# A nanobody interface on a head-tail adaptor protein

A glutamine at the very end of the target chain offered both its side chain and its backbone to an approaching binder. The target was a head-tail adaptor protein from Alphaproteobacteria, and the site extended from this residue across several β-strands and their neighbouring loops. The binder was a nanobody. Every structure and outcome described here was computed, and none was measured.

Target sequence: MAVLTMTMMKAGAMRHQITLERMTETVQPSGAVTQIWASYATPRAEVVQQELTDYLSGAGEGTTGTIAFRLWYVPNVSTADRITYNGATYAISGVLEIANGRGLEIRAVTQ

Starting nanobody: DVQLQESGGGLVQAGGSLRLSCAASGSISSFALVGWWRQAPGKEREFVARISRSGIIKLADSVKGRFTISIDSAENTLALQMNRLKPEDTAVYYCFAIGWFEYWGQGTQVTVSS

Here is the predicted structure of the unmutated complex.
Amino acid sequence: MAVLTMTMMKAGAMRHQITLERMTETVQPSGAVTQIWASYATPRAEVVQQELTDYLSGAGEGTTGTIAFRLWYVPNVSTADRITYNGATYAISGVLEIANGRGLEIRAVTQ
Amino acid sequence: DVQLQESGGGLVQAGGSLRLSCAASGSISSFALVGWWRQAPGKEREFVARISRSGIIKLADSVKGRFTISIDSAENTLALQMNRLKPEDTAVYYCFAIGWFEYWGQGTQVTVSS
């Protein structure tokens, strides 16, 4: 469907700041591999969808939340990256260019 | 188009074991999150286990110590090893995966007899 390519960007709704992070691996002198997550962009975004899908009984542990962001285009965003938002870390589950390449919709899930 | 297919369900005596598998039409390791839910007749569906692409595992309290979730990248499958099964584990077990959408399999019946 072409609806996503026709999505109108709403700059005024981009009130949330998110942090895009990318992992790199570093081999330590001991031979151990260290994974380091580093921020590469902190764009403003609209939160267009948010859902919590499960809770563990009595404690709220194990919450699985899905969220979707719309933001102006940032190059090279991939599902290997992650998002930090409101103190939570999200795995990127999908990235779609919208508004004829002027923006992105990123879908993500709590880890 | 993502398709999920469960296998490995069946009838087992209490105390026994079963191993469920979920095959995906795409790479299972490319999803942000994969896991299992279950639903017994007349009950609400219940979270069982999940594993994130980064390897973070969560299990429902009712199955901790008995169930193990894993991804076999070589076979491109999500697995659920179920040990020390109880009659209360009887349910339809559903594979789920989170990518662009939430995807669900058709389910596989697990029946634990006393």

Residues were numbered sequentially along each chain, without an antibody scheme. Each mutant was made from the template, meaning the best design up to that point, and compared with it.

In the starting model, the binder's CDR2 made hydrogen bonds around the target's terminal Gln111 and to the backbone of Thr79 and Ile92. CDR1 rested on target Ala91, Ser93 and Val109, while CDR3 covered the adjoining strand surface as far as Leu96 and Glu105.

## The CDR2 and CDR3 contacts

The first mutant, S52N+R53L+G99Y, was predicted to bind far worse than the starting design. In the template, binder Arg53 lay against target Thr79 and hydrogen-bonded to the backbone of Thr79 and Ile92. Binder Ser52 grazed target Gln111, and Gly99 in CDR3 bonded through its backbone to target Ser93. The mutant could not be placed reliably. Leucine lacks arginine's hydrogen-bond donors, and tyrosine may have crowded a close backbone approach, but the swaps were not separated.

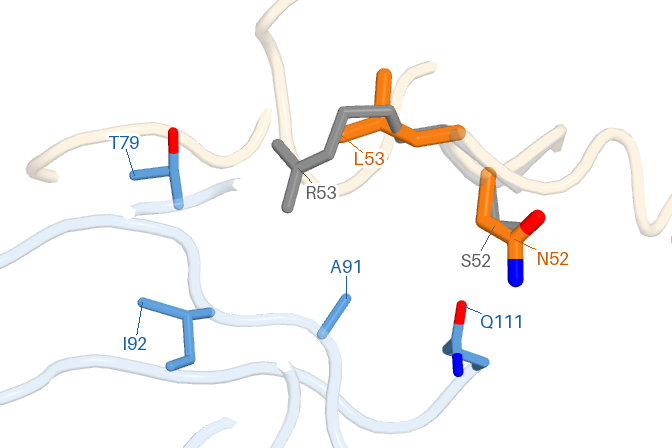
R53L and S52N laid onto the earlier design's pose, with old side chains in gray, new ones in orange, and target Thr79, Ala91, Ile92 and Gln111 in blue. Dashes in these pictures mark polar contacts in a single prediction; some don't hold up in repeat predictions, and the text doesn't count them.

K58R, in CDR2, left computed binding about the same and was not kept. Arginine preserved the lysine's hydrogen bond to the backbone of target Gln111 and also leaned on target Glu61. The two long, positive side chains appeared to do much the same job.

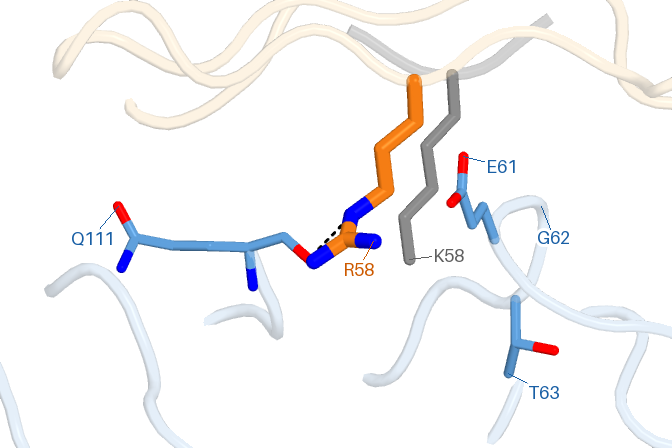
K58R beside target Glu61, Gly62, Thr63 and Gln111.

The CDR3 swap W100R was predicted to impair binding severely. Binder Trp100 had spread across target Gly94, Val95, Leu96, Glu105 and Arg107, with its backbone hydrogen-bonded to Arg107. With arginine there, no dependable pose emerged. A glycine in a strand leaves room for a broad, flat ring, and arginine probably filled this space poorly while bringing a positive charge close to that of target Arg107.

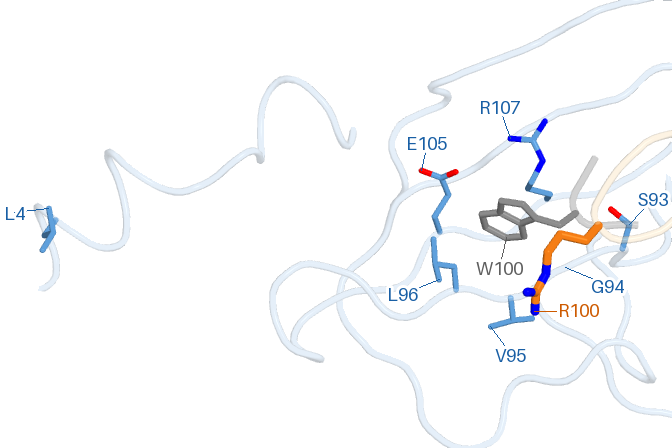
W100R with target Gly94, Val95, Leu96, Glu105 and Arg107.

I98S+F101G, also in CDR3, was a far poorer predicted binder. Binder Ile98 had sat against target Thr66 and Val109, whereas Phe101 only brushed target Arg107. The model gave the mutant no trustworthy position. Serine would have removed nonpolar contact, and glycine could have loosened the loop next to Trp100, so either swap might have been responsible.

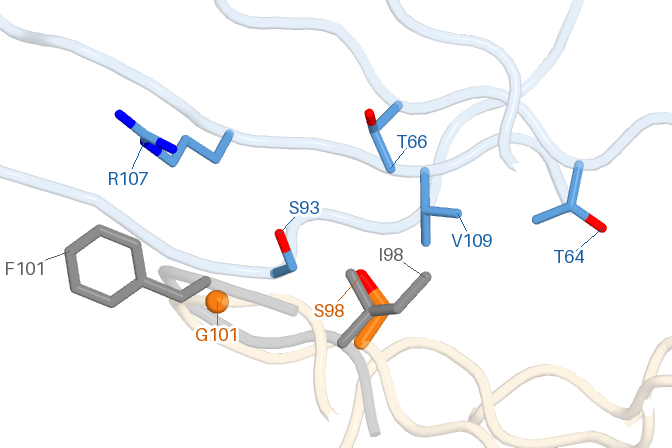
I98S and F101G near target Thr66, Arg107 and Val109.

## The strand surface around target Ser93 and Val109

With L33V+I98V, computed binding went up, and this mutant became the template. Both binder valines, one in CDR1 and one in CDR3, still touched target Val109. Position 98 gave up its contact with target Thr66, and binder Arg50 lost a hydrogen bond to the backbone of target Thr63. These contacts did not explain the gain, although shorter nonpolar side chains may have fitted more comfortably around Val109.

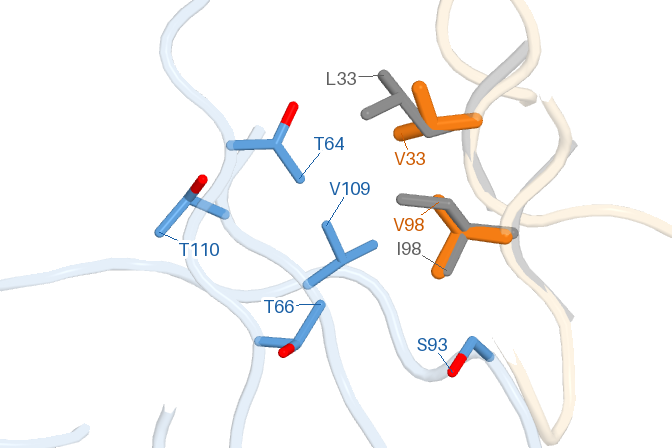
L33V and I98V with target Thr66, Ser93, Val109 and Thr110.

A32V+E102Y was far less likely to bind, by the model, than the new template. Binder Ala32 in CDR1 had rested on target Ser93, and Glu102 in CDR3 had lain near the like charge of target Glu51. Removing that repulsion might have been expected to help, yet the mutant had no convincing pose. Valine may have been too bulky against the strand, or tyrosine may have fitted badly.

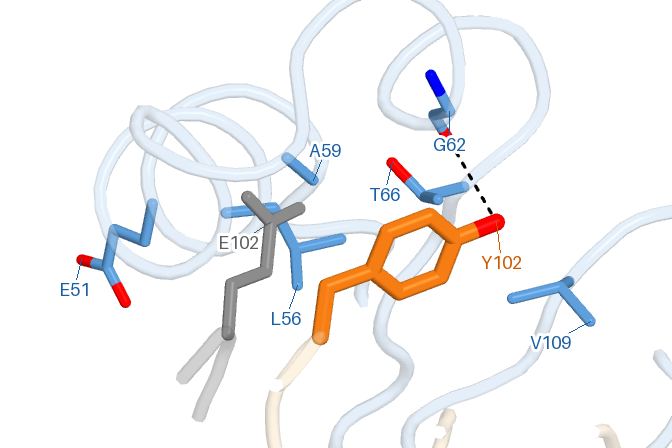
E102Y with target Glu51, Leu56 and Thr66 among the surrounding residues.

Computed binding also fell steeply for A32V+L59N+G99L. In the template, binder Ala32 and the backbone of Gly99 both met target Ser93, while Leu59 in CDR2 only skimmed target Glu61. The mutant's placement was too uncertain to show new contacts. Enlarging two small residues that faced the same serine plausibly pushed the loops away, though a contribution from L59N could not be excluded.

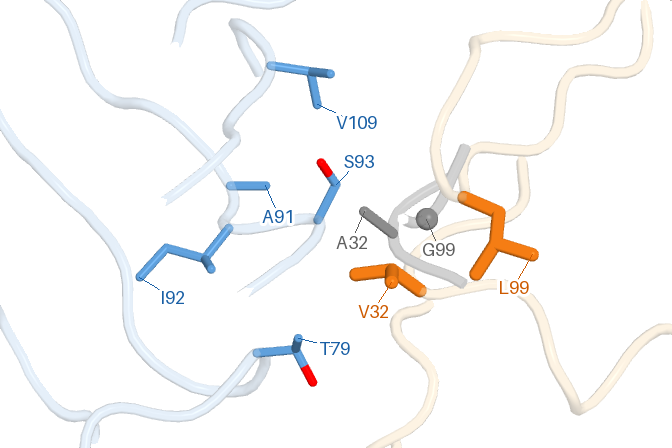
A32V and G99L near target Ala91, Ile92, Ser93 and Val109.

The mutant V33G+L59W was predicted to bind much worse. Binder Val33 had pressed on target Val109, and Leu59 had been at the fringe of target Glu61. Neither replacement kept a consistent contact with the target. The loss of the valine side chain seemed the likelier cause, since glycine would leave a gap and make CDR1 more flexible, but the tryptophan was never tested alone.

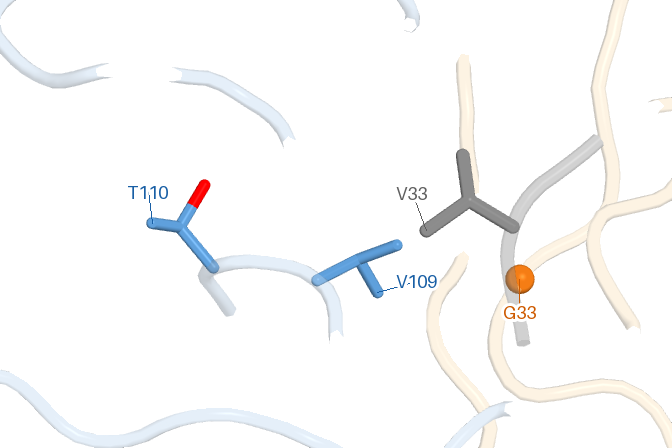
V33G opposite target Val109 and Thr110.

## CDR2 and the end of the target chain

S54H was predicted to improve binding and was carried forward. Binder Ser54 had scarcely reached target Gln111. Histidine lay against target Trp37, Ala80, Ala91 and Gln111 and hydrogen-bonded to the backbone of Asp81. Its ring, both aromatic and polar, apparently suited a recess that serine was too short to fill.

The surrounding contacts shifted as well. Binder Ser52 gained a hydrogen bond and close contact with target Gln111, and Ala32 regained its contact with target Ala91. In exchange, binder Arg50 and Lys58 lost their bonds to the backbone of target Thr110 and Gln111, respectively, and the binder's own framework Trp37 lost contact with target Leu56.

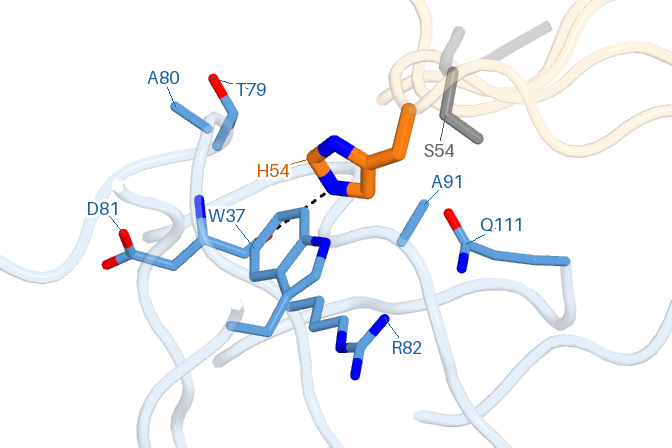
S54H among target Trp37, Ala80, Asp81, Arg82, Ala91 and Gln111.

Repeated on this template, K58R made no appreciable difference to predicted binding, and lysine stayed. Arginine kept the lysine's contact with target Gln111 and restored the hydrogen bond to its backbone, while binder Arg50 recovered its bond to target Thr110. However, binder Asp61 came near target Glu61, and their like charges may have offset the added bonds.

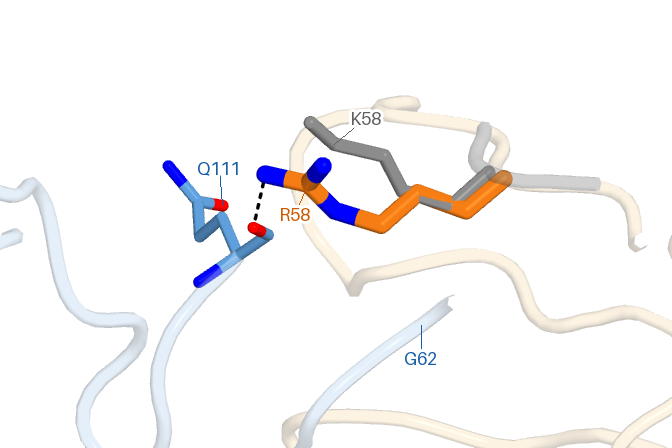
K58R alongside target Gly62 and Gln111.

L59A was predicted to bind about as well as the template and was not adopted. Neither leucine nor alanine made lasting contact with the target, which suggested that a large side chain was dispensable here. Binder Arg50 and Lys58 regained their bonds to the backbone of target Thr110 and Gln111, again without evident benefit.

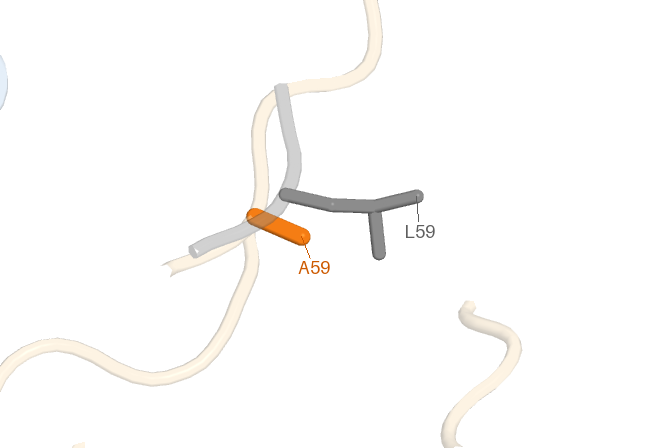
L59A on the binder, with no target residue close enough to be drawn.

## The three loops and the rim near target Leu56

K58R+G99A+E102I was a better predicted binder, and all three swaps entered the template. Binder Arg58 still lay against target Gln111, now with a hydrogen bond to its backbone and a salt bridge to target Glu61. Ala99 kept the glycine's backbone bond to target Ser93. Binder Glu102 had lightly touched target Thr66, and isoleucine made similarly faint contact with Thr66 and Leu56. Binder Trp100 also picked up a contact with target Glu105.

Alanine may have stiffened CDR3 without crowding it, and isoleucine may have suited the partly nonpolar rim better than an acid. K58R alone had twice been neutral, which pointed toward the CDR3 swaps, but its salt bridge was new, so no single swap could be credited.

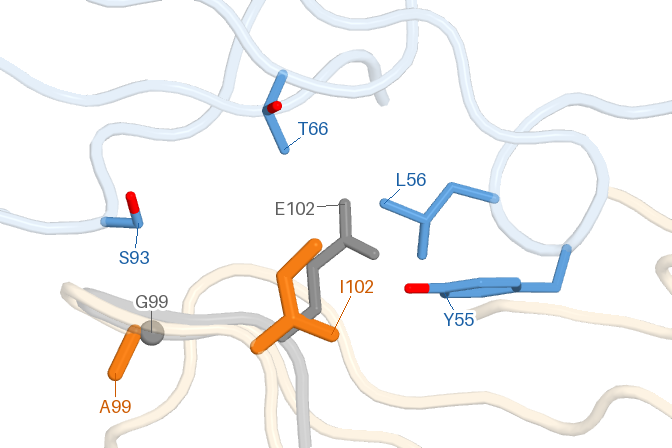
E102I and G99A with target Tyr55, Leu56, Thr66 and Ser93.

Computed binding went down with S52Y+H54N+V98L. Binder His54 had contacted target Trp37, Arg82, Ala91 and Gln111 and bonded to Gln111 and the Ala80 backbone, whereas asparagine kept only the Gln111 bond. Tyr52 traded the serine's bond to Gln111 for one to the backbone of target Thr110 and lay against both residues. Leu98 reached target Ser93 as well as Val109.

Elsewhere, binder Arg50 and Arg58 lost their bonds to the Gln111 backbone, and Ala32 parted from target Ala91, while Arg50 and Ile102 gained contacts with target Leu56 and Tyr55, respectively. Emptying the histidine's recess was a plausible cause of the decline, though the larger residues at 52 and 98 may also have displaced the loops.

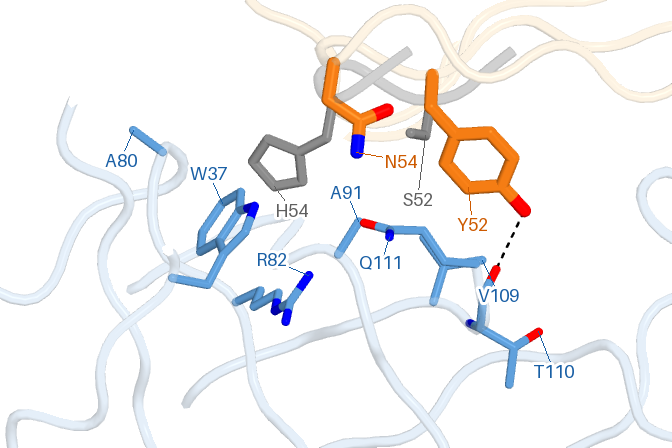
H54N and S52Y near target Trp37, Ala80, Arg82, Ala91, Thr110 and Gln111.

A32V+L59R was predicted to impair binding greatly. Binder Val32 touched target Ile92 and Ser93, where alanine had touched Ala91 and Ser93. Arg59 just reached target Glu61, while binder Arg53 gained a hydrogen bond to target Thr79 and Ile102 met target Tyr55. These modest changes did not account for so large a loss. All three mutants carrying A32V had fared far worse, however, suggesting little room at position 32, although that swap was never isolated.

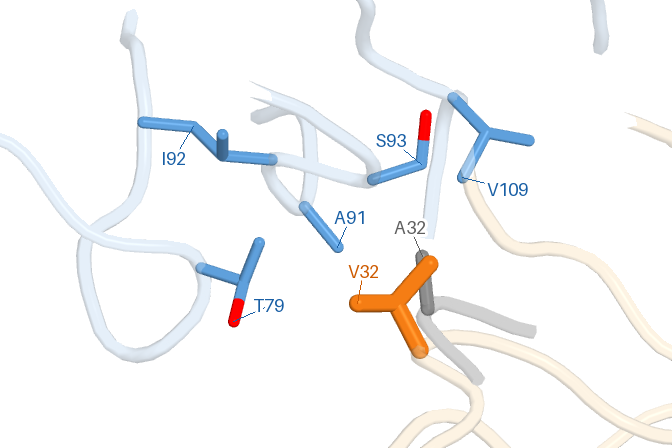
A32V facing target Ala91, Ile92 and Ser93.

The reversion V98I left computed binding essentially unchanged, so valine remained. Both side chains rested on target Val109, and binder Arg45 gained a contact with target Tyr55. The tie hinted that L33V had supplied the earlier gain from L33V+I98V, though the template had since changed.

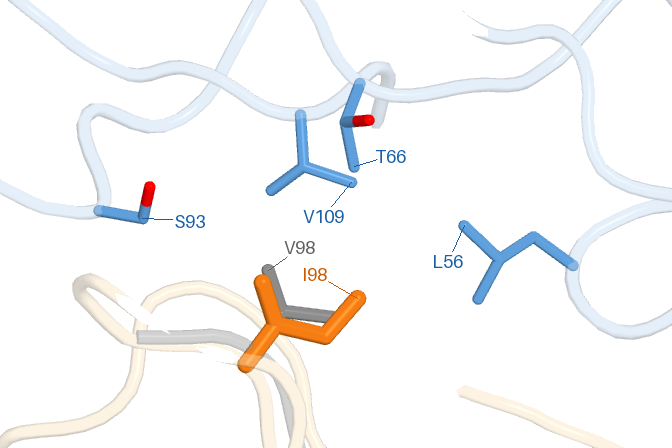
V98I with target Leu56, Thr66, Ser93 and Val109.

F96S, at the base of CDR3, was about as likely to bind as the template, by the model, and was not retained. Binder Phe96 had lain against target Leu56, while serine made no persistent contact. This nonpolar contact with a target loop therefore seemed to contribute little.

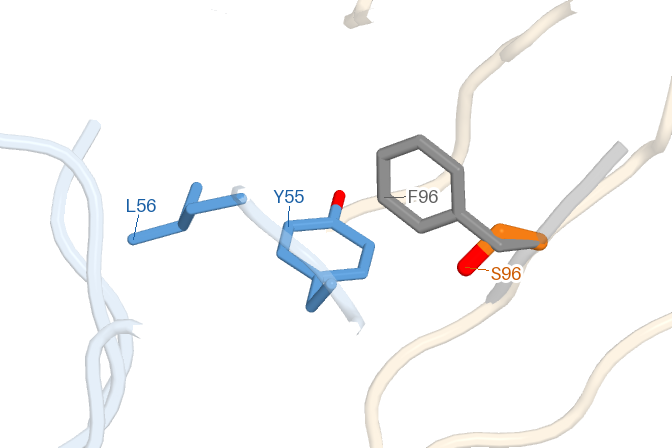
F96S beside target Tyr55 and Leu56.

## The interface as a whole

The best design overall carried L33V+S54H+K58R+I98V+G99A+E102I. It was predicted to bind far better than the starting nanobody, and its interface was modelled with confidence.

Final nanobody: DVQLQESGGGLVQAGGSLRLSCAASGSISSFAVVGWWRQAPGKEREFVARISRHGIIRLADSVKGRFTISIDSAENTLALQMNRLKPEDTAVYYCFAVAWFIYWGQGTQVTVSS

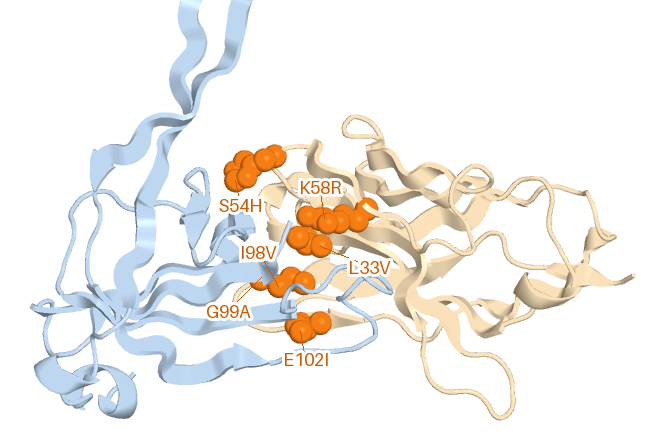
The final complex, with the target in pale blue, the binder in pale orange and the side chains that differ from the start as orange spheres.

The predictions favored a binder with a ring on each side of the strand surface: tryptophan at 100, over target Gly94 to Leu96 and Arg107, and histidine at 54, among target Trp37, Ala91 and Gln111. Single swaps supported both. Between them, the favored designs had compact nonpolar residues against target Val109, with valine at 33 and valine or isoleucine at 98. Near target Ser93 they had small ones, with alanine at 32 and alanine or glycine at 99. They also kept a polar CDR2, in which Arg53 bonded to the backbone of target Thr79, and Arg50, Ser52 and a basic residue at 58 surrounded target Gln111.

Binder positions 59 and 96 tolerated smaller side chains, and isoleucine at 102 was favored as part of a combination. Extra hydrogen bonds to the end of the target chain did not by themselves raise predicted binding. The predictions argued most directly against arginine at 100. On the weaker evidence of combined swaps, they also argued against adding bulk at 32 or 99, stripping the nonpolar side chains from 33 or 98, and giving up Arg53 or His54.